The starting design is a 113-residue nanobody directed at the UPF0102 protein EV191_106127 from Actinomycetota. It sits across a target helix and the loop and strand that follow it. All structures and binding outcomes here are predictions from modelled complexes, not measurements.

Target sequence: MVLTGNGQSGYNNILGERGELLAARHLRARGLTVLARNWRCSDGELDLVAGVADRLVVCEVKTRTGAAFGRPGEAVTAAKARRIRRLTSLWLANQRASWNGVRFDVIEILLSAGEPPRITHHEDVF

Starting nanobody: EVQLVESGGGVVQPGGSLRLSCVASRIDIRLLTTAWYRQTPGNQRDWLATIYTNDRTEYADSVKGRFTVSRDNAKNTVYLQMNSLRPEDTALYYCRDIIYNYWGQGTLVTVSS

In silico complex, binder last:
């Protein structure tokens, strides 16, 4: 299984950074504005924060390689969802813009040797 | 089950004041990003004000200077103080948590002479 973009090893950091860049490009191609990448505070990190119209879209990015090809993405746990919501509240509190709602997405990035990246975007997953 | 319950609506003359309450149950109000909306028949809900977890507040231009949002953590309640009310403020008023998307059932405010 692929670690999140916050992995501590050098290889996992490089993999996570590539996945996040691909996810950001994917969001922009779909008309979203990327507002933050790897936003950190003492309580944790948000992978991608994006907007469209007055709606905020917070995306967890999962990047993987290898034999897990084709497997469905694992669901975000209740504990992880609570943390992401808490971090989103902190992010919102420090912004100057107003938002009329938040959507939480998961973007899966599969990197395979010799093939283009495969992106699976799950909208409104929690 | 988390619930938000609005109260404090009623009938008031133009130029008058009302304070609406939004009481949260089964969740600490300090964890919520609470917003007020209003709705007239046949229209979408209009955003009015938001209070964030750090007490920063924002207001729609139509109510800025007349409405004030605040939070009382001890009572697990967010308030909307409405001053200098006008007939166009007549509406059903809702509180909502933007992150968790919890809505109240609404409280009716009527401003008429």
């Amino acid at each position: 299984m692929v670690l999140t973009g916050n992995g501590q090893s050098g290889y996992n950091n490089i993999l996570g950074e590539r996945g996040e860049l691909l996810a950001a490009r994917h969001l922009r191609a779909r008309g979203l504005t990327v507002l933050a990448r790897n936003w950190r505070c003492s309580d944790g990190e948000l992978d991608l924060v994006a907007g469209v119209a007055d709606r905020l879209v917070v995306c967890e990015v999962k990047t993987r390689t290898g034999a897990a090809f084709g497997r469905p993405g694992e669901a975000v746990t209740a504990a992880k969802a609570r943390r992401i919501r808490r971090l989103t509240s902190l992010w919102l509190a420090n912004q100057r813009a107003s938002w009329n709602g938040v959507r939480f997405d998961v973007i899966e990035i599969l990197l395979s040797a010799g093939e283009p990246p495969r992106i699976t975007h799950h909208e409104d997953v929690f | 089950e988390v619930q938000l319950v609005e109260s404090g609506g009623g009938v008031v003359q133009p130029g008058g004041s009302l304070r609406l309450s939004c009481v949260a149950s089964r969740i600490d109000i300090r964890l919520l990003t609470t917003a007020w909306y209003r709705q007239t028949p046949g229209n979408q809900r209009d955003w009015l004000a938001t209070i964030y977890t750090n007490d920063r507040t924002e207001y729609a231009d139509s109510v800025k200077g007349r409405f004030t949002v605040s939070r009382d953590n001890a009572k697990n309640t967010v308030y909307l103080q409405m001053n200098s009310l006008r007939p166009e403020d007549t509406a059903l008023y809702y509180c909502r948590d933007i992150i968790y998307n919890y809505w109240g059932q609404g409280t009716l405010v009527t401003v008429s002479s």

Residues are numbered sequentially along each chain, not by an antibody scheme. In CDR2, Tyr52, Asn54 and Arg56 gather around target Leu92, Ala93 and Gln95, while Glu58 hydrogen-bonds to target Ser98. Framework Tyr37 and CDR3 Arg96 both bond to target Asn100. Further along CDR3, Ile98 rests on target Gly101, and Ile99 and Tyr100 meet the helix. Each round mutates the parent sequence, the best nanobody so far, and is compared with it.

Round 1 tests I99Q in CDR3, where isoleucine lies against target Arg85, Thr88, Leu92 and Phe104. The modelled interface deteriorates sharply, and no reliable pose emerges. A polar amide probably suits this largely nonpolar patch poorly.

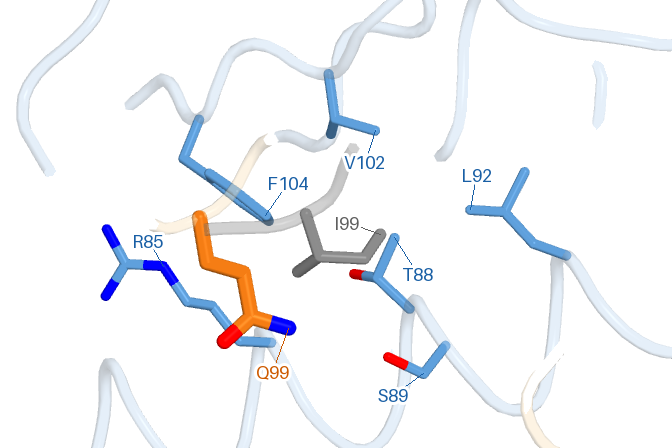
I99Q overlaid on the parent pose near target Arg85, Thr88, Leu92 and Phe104, with the old side chain gray, the new one orange and target residues blue. Here and below, any dashes link polar atoms that lie close in one sampled model; the discussion ignores those that don't recur across predictions.

Round 2 makes T53V in CDR2, at a threonine that only grazes target Ser89, Leu90 and Ala93. The modelled interface improves. Valine packs against Ser89, plausibly because a methyl in place of the hydroxyl fits the helix surface better without adding bulk. T53V joins the parent sequence.

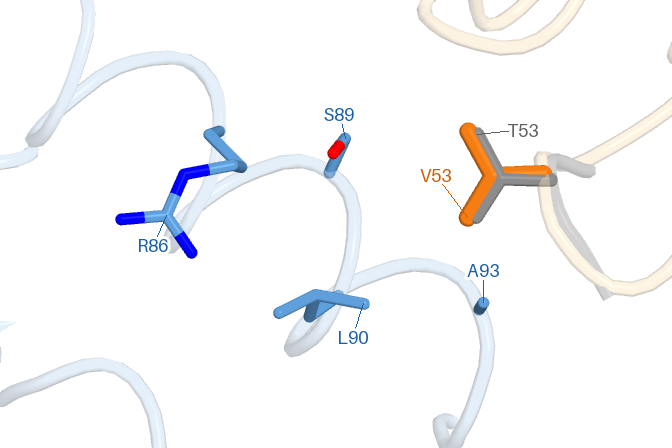
T53V beside target Ser89, Leu90 and Ala93.

Round 3 tries I99Y, replacing the isoleucine that now contacts target Arg85, Thr88, Ser89, Leu92 and Phe104. A large deterioration follows, and the model cannot place the nanobody with confidence. The ring may be too big for the space between helix and strand.

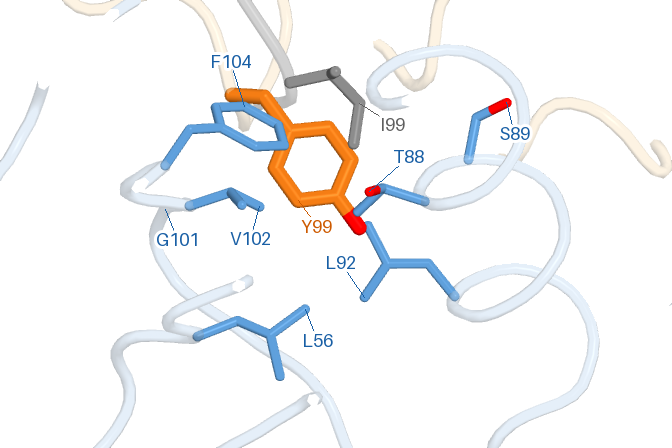
I99Y overlaid on the parent pose near target Thr88, Leu92 and Phe104.

In round 4, Y52Q removes a CDR2 ring that rests on target Leu92 and Ala93. The modelled interface deteriorates markedly. Glutamine bonds to the backbone of target Trp99 instead, and binder Tyr37 loses its packing on target Asn100. The new bond apparently cannot replace a broad nonpolar contact.

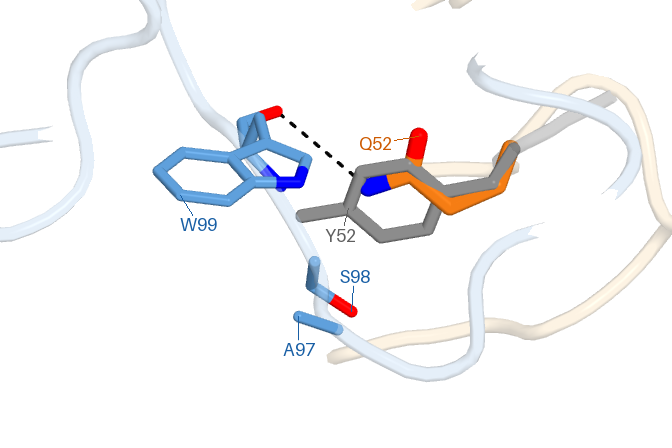
Y52Q near target Ala97, Ser98 and Trp99, with the parent overlaid on the new pose.

Round 5 introduces R56Y at the CDR2 arginine that hydrogen-bonds to the backbone of target Leu92, Ala93 and Gln95. Again the modelled interface deteriorates greatly. Tyrosine leans on the target's Arg96 but makes none of those bonds, and the binder's own Arg96 loses its bond to the target Asn100 backbone. Arginine probably suits the carbonyls exposed where the helix ends.

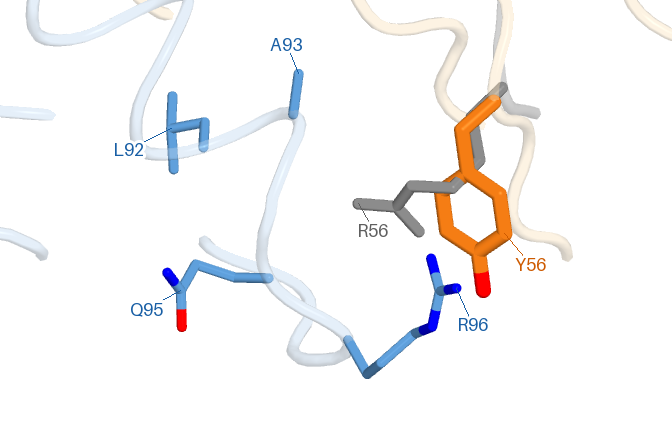
R56Y near target Leu92, Ala93, Gln95 and Arg96.

Round 6 examines R96Y in CDR3, where arginine bonds to both the backbone and side chain of target Asn100. The modelled interface deteriorates. Tyrosine merely brushes target Asn100 and Gly101, suggesting that a rigid ring cannot bring a hydrogen-bond donor into position.

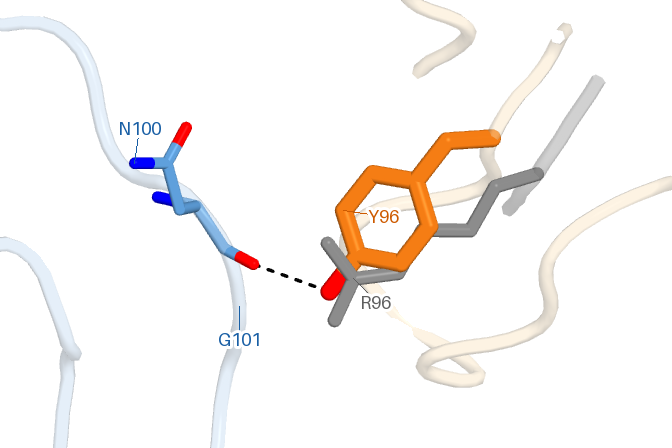
R96Y beside target Asn100 and Gly101.

Round 7 combines R30P/L32W/E58N. Arg30 and Leu32 in CDR1 have no consistent target contact, and Glu58 bonds to target Ser98. Together the mutations improve the modelled interface, and all are carried forward. Trp32 lies across target Arg82, Arg85, Arg86 and Ser89, Asn58 keeps the serine bond, and Pro30 makes no lasting contact. Meanwhile, binder Asn54 loses its bond to target Ala93, and Ile98 and Ile99 lose packing on target Gly101 and Leu92, respectively. An indole is well suited to lying against arginines, but this round cannot apportion the credit.

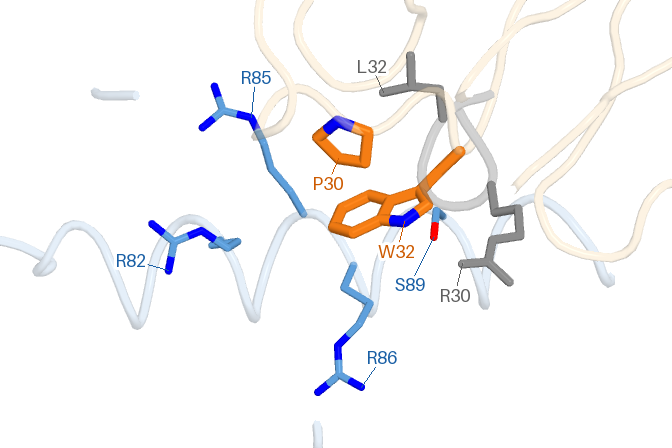
L32W and R30P near target Arg82, Arg85, Arg86 and Ser89.

Round 8 makes I98Y at a CDR3 residue now only lightly touching target Trp99, Gly101 and Val102. The modelled interface deteriorates. Tyrosine bonds to the target Trp99 backbone, and the backbone of binder Ile99 gains a bond to target Arg85, so the contacts do not explain the loss.

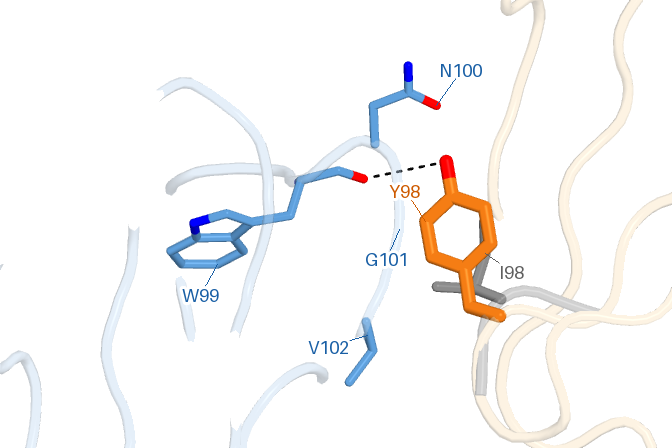
I98Y near target Trp99, Asn100, Gly101 and Val102.

In round 9, W32L restores leucine in place of the tryptophan covering target Arg82, Arg85, Arg86 and Ser89. The result is a deterioration. Leucine holds no stable contact, although binder Ile99 regains packing on target Leu92 and Phe104. This isolates a contribution from Trp32, probably through its reach and its flat face against the arginines.

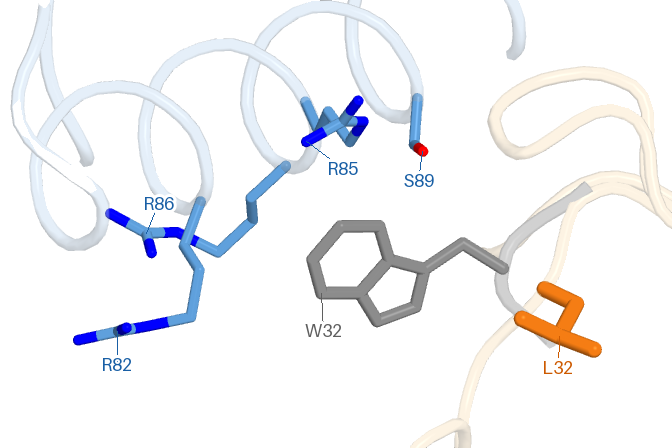
W32L near target Arg82, Arg85, Arg86 and Ser89.

Round 10 tests N58I, removing the amide that bonds to target Ser98. The modelled interface is essentially unchanged, and the parent sequence is retained. Isoleucine only skims the serine, so that bond seems to matter little.

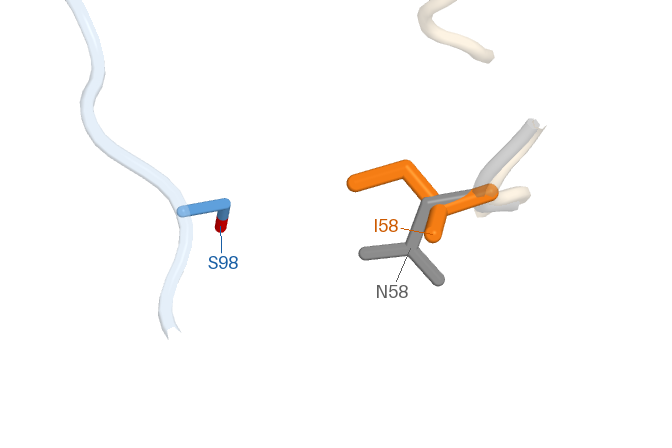
N58I beside target Ser98.

Round 11 applies Y100F to the CDR3 tyrosine resting on target Arg85. The modelled interface holds about level, and tyrosine stays. Phenylalanine keeps the same packing, which suggests that the hydroxyl is dispensable.

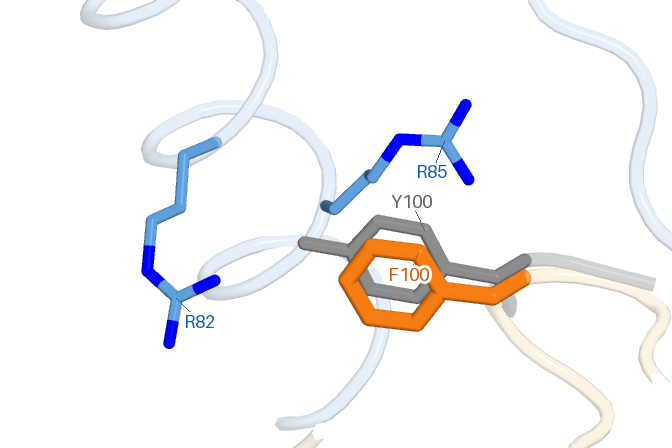
Y100F near target Arg82 and Arg85.

Round 12 alters CDR3 with R96Y/I98T/I99L. Binder Arg96 bonds to target Asn100, Ile98 grazes the start of the strand, and Ile99 contacts target Arg85, Thr88 and Ser89. The modelled interface deteriorates severely, leaving no dependable pose. R96Y was unfavorable alone, but the shares of the other mutations are unknown.

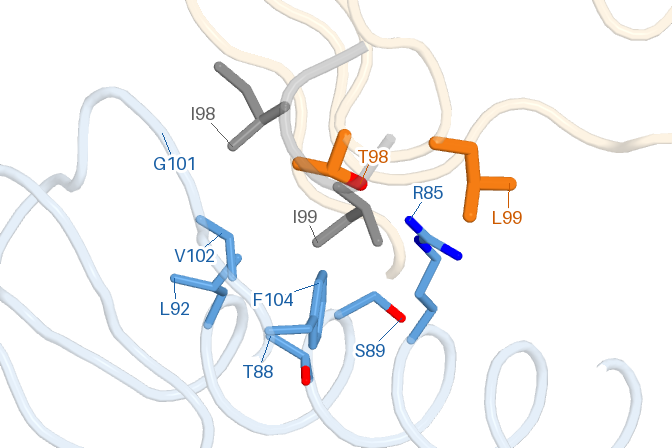
I99L and I98T overlaid on the parent pose near target Arg85, Thr88, Gly101 and Phe104.

Round 13 tries Y52R/R56K/I99V. Tyr52 covers target Leu92 and Ala93, Arg56 bonds to the backbone of target Ala93 and Gln95, and Ile99 sits on the helix. The modelled interface deteriorates. Arg52 bonds to the backbone of target Leu92, Gln95 and Ala97, whereas Lys56 scarcely reaches Ala93. Val99 keeps target Arg85 and Thr88, adding a backbone bond to the former. Binder Asn54 recovers its bond and Asn58 loses its own. The new bonds may not repay the loss of the ring and of Arg56, though no mutation is isolated.

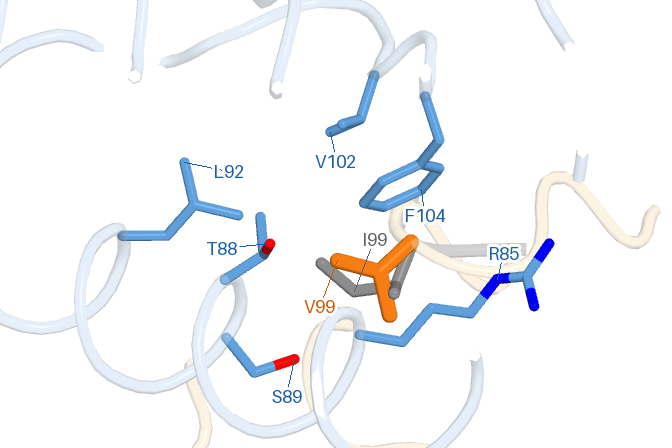
I99V near target Arg85, Thr88, Ser89 and Phe104.

Round 14 brings in V53P/I98L/I99T. Val53 packs on target Ser89 and Leu90, Ile98 skims the strand, and Ile99 meets target Arg85, Thr88 and Ser89. Here too the modelled interface deteriorates. Pro53 keeps only Ser89, Leu98 stays loosely engaged, and Thr99 contacts target Arg85, Thr88 and Phe104, with a backbone bond to Arg85. Binder Thr33 gains a bond to target Ser89, while Asn54 slips off target Ala93. Looser CDR2 packing is one possible cause.

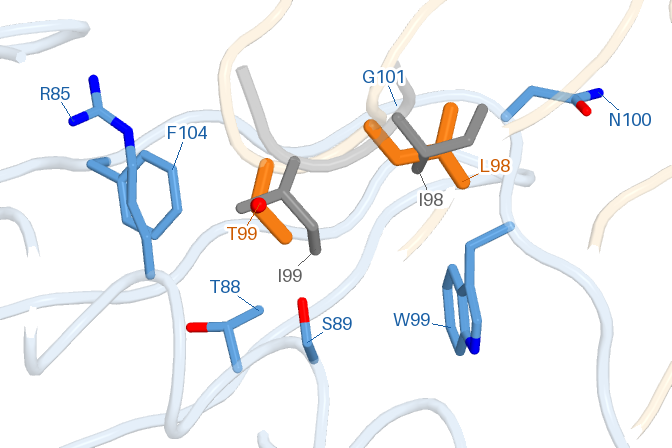
I99T and I98L near target Arg85, Thr88, Gly101 and Phe104.

In round 15, W32D/I99S/Y100W replaces a group of side chains that all pack on target Arg85 and, between them, cover much of the helix. The deterioration is large, with no trustworthy pose. Aspartate might complement the arginines in charge, but it and serine both give up nonpolar surface, which may outweigh any attraction.

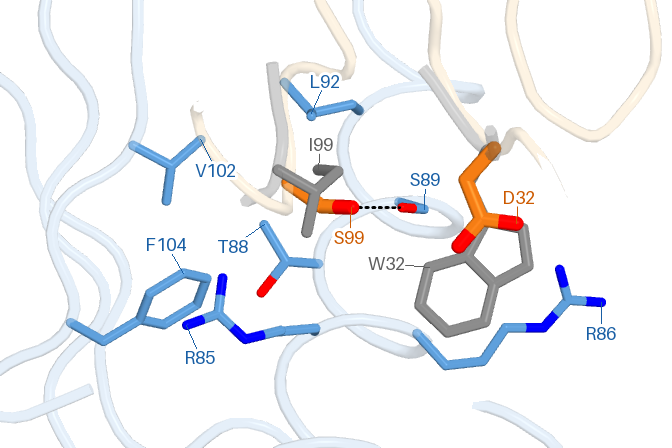
I99S and W32D near target Arg85, Arg86, Thr88 and Ser89.

Round 16 tests Y52R/N54H/I98F. Tyr52 and Asn54 both rest on target Ala93, Tyr52 also on Leu92, and Ile98 lightly meets the strand. The modelled interface deteriorates steeply, and the nanobody's placement becomes uncertain. Losing the ring at 52 and adding one at 98 both echo earlier setbacks, but the effects cannot be separated.

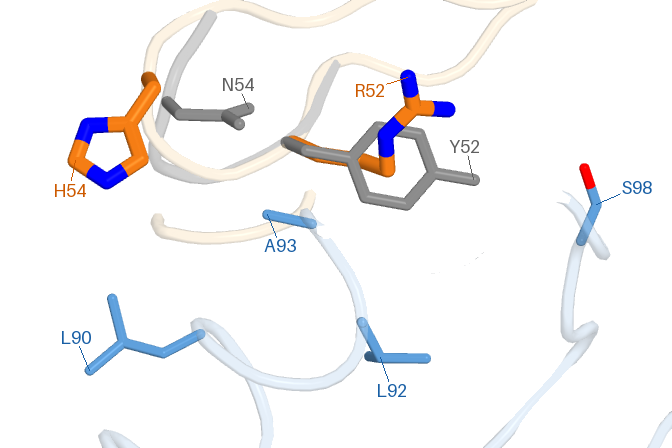
Y52R and N54H overlaid on the parent pose near target Leu92, Ala93 and Ser98.

Round 17 makes R96K at the binder arginine bonded to target Asn100. The modelled interface improves, and the mutation enters the parent sequence. Lysine bonds to the Asn100 backbone, binder Ile98 now packs on target Asn100 and Gly101, and binder Asn101 bonds to the target Val102 backbone. A slimmer, flexible donor probably lets CDR3 settle closer to the strand.

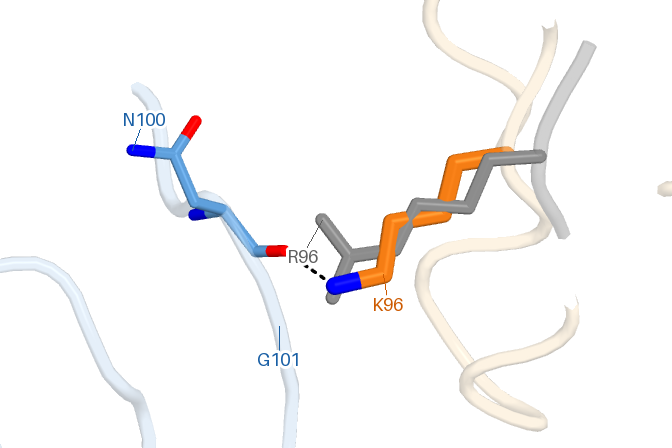
R96K beside target Asn100 and Gly101.

Round 18 changes CDR1 with D28Y/P30L/W32F. The Asp28 backbone bonds to target Arg82, Pro30 grazes that residue, and Trp32 spans the helix arginines and Ser89. The modelled interface deteriorates. Tyr28 and Leu30 make no persistent contact, Phe32 reaches only target Ser89, and binder Tyr37 loses packing on target Asn100. Losing contact with the arginines is a likely cause, though the mutations are not tested separately.

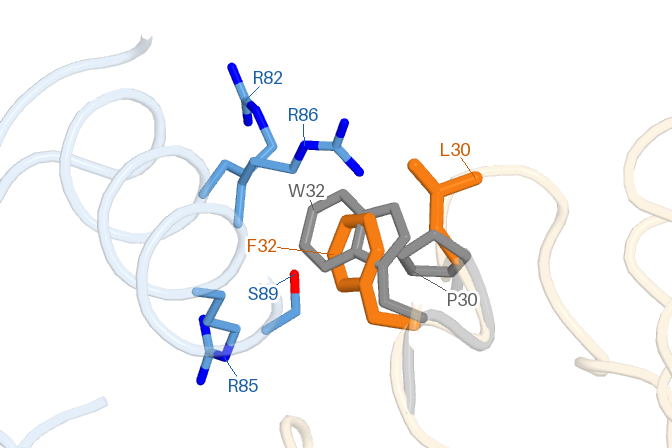
W32F and P30L near target Arg82, Arg85, Arg86 and Ser89.

The best design is the round 17 nanobody, carrying R30P/L32W/T53V/E58N/R96K. Its modelled interface is confidently predicted and greatly improved over the start.

Final nanobody: EVQLVESGGGVVQPGGSLRLSCVASRIDIPLWTTAWYRQTPGNQRDWLATIYVNDRTNYADSVKGRFTVSRDNAKNTVYLQMNSLRPEDTALYYCKDIIYNYWGQGTLVTVSS

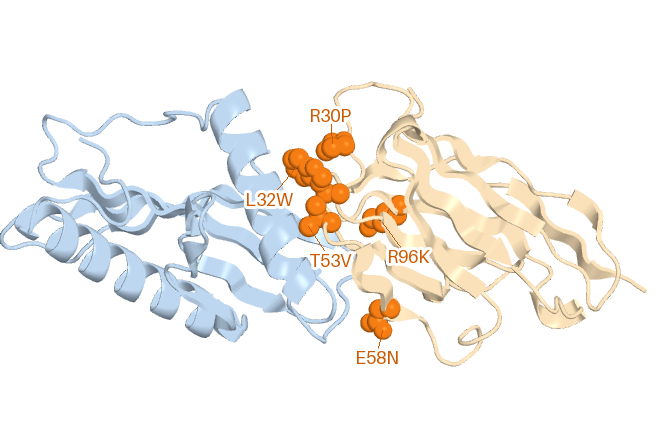
The final complex, with the target pale blue, the binder pale orange and side chains that differ from the start as orange spheres.

For this target, the predictions favor a binder that covers the helix with well-fitted aromatic and nonpolar side chains and hydrogen-bonds to the backbone beyond it. On the helix, they favor tryptophan at binder position 32 across target Arg82, Arg85 and Arg86, valine at 53 against Ser89 and Leu90, and tyrosine at 52 over Leu92 and Ala93. Isoleucine is preferred at 99, beside target Arg85 and Thr88; valine and threonine, branched like it, retain a pose but appear only in combinations that fare worse. The favored donors are arginine at 56, for the backbone at the helix end, and lysine at 96, for the target Asn100 backbone. Position 58 tolerates losing its hydrogen bond, and 100 accepts either tyrosine or phenylalanine. The predictions argue against tyrosine at 56, 96, 98 or 99, glutamine at 52 or 99, and a smaller side chain at 32. Extra hydrogen bonds alone are a poor guide, since several variants gain them and still yield a worse modelled interface.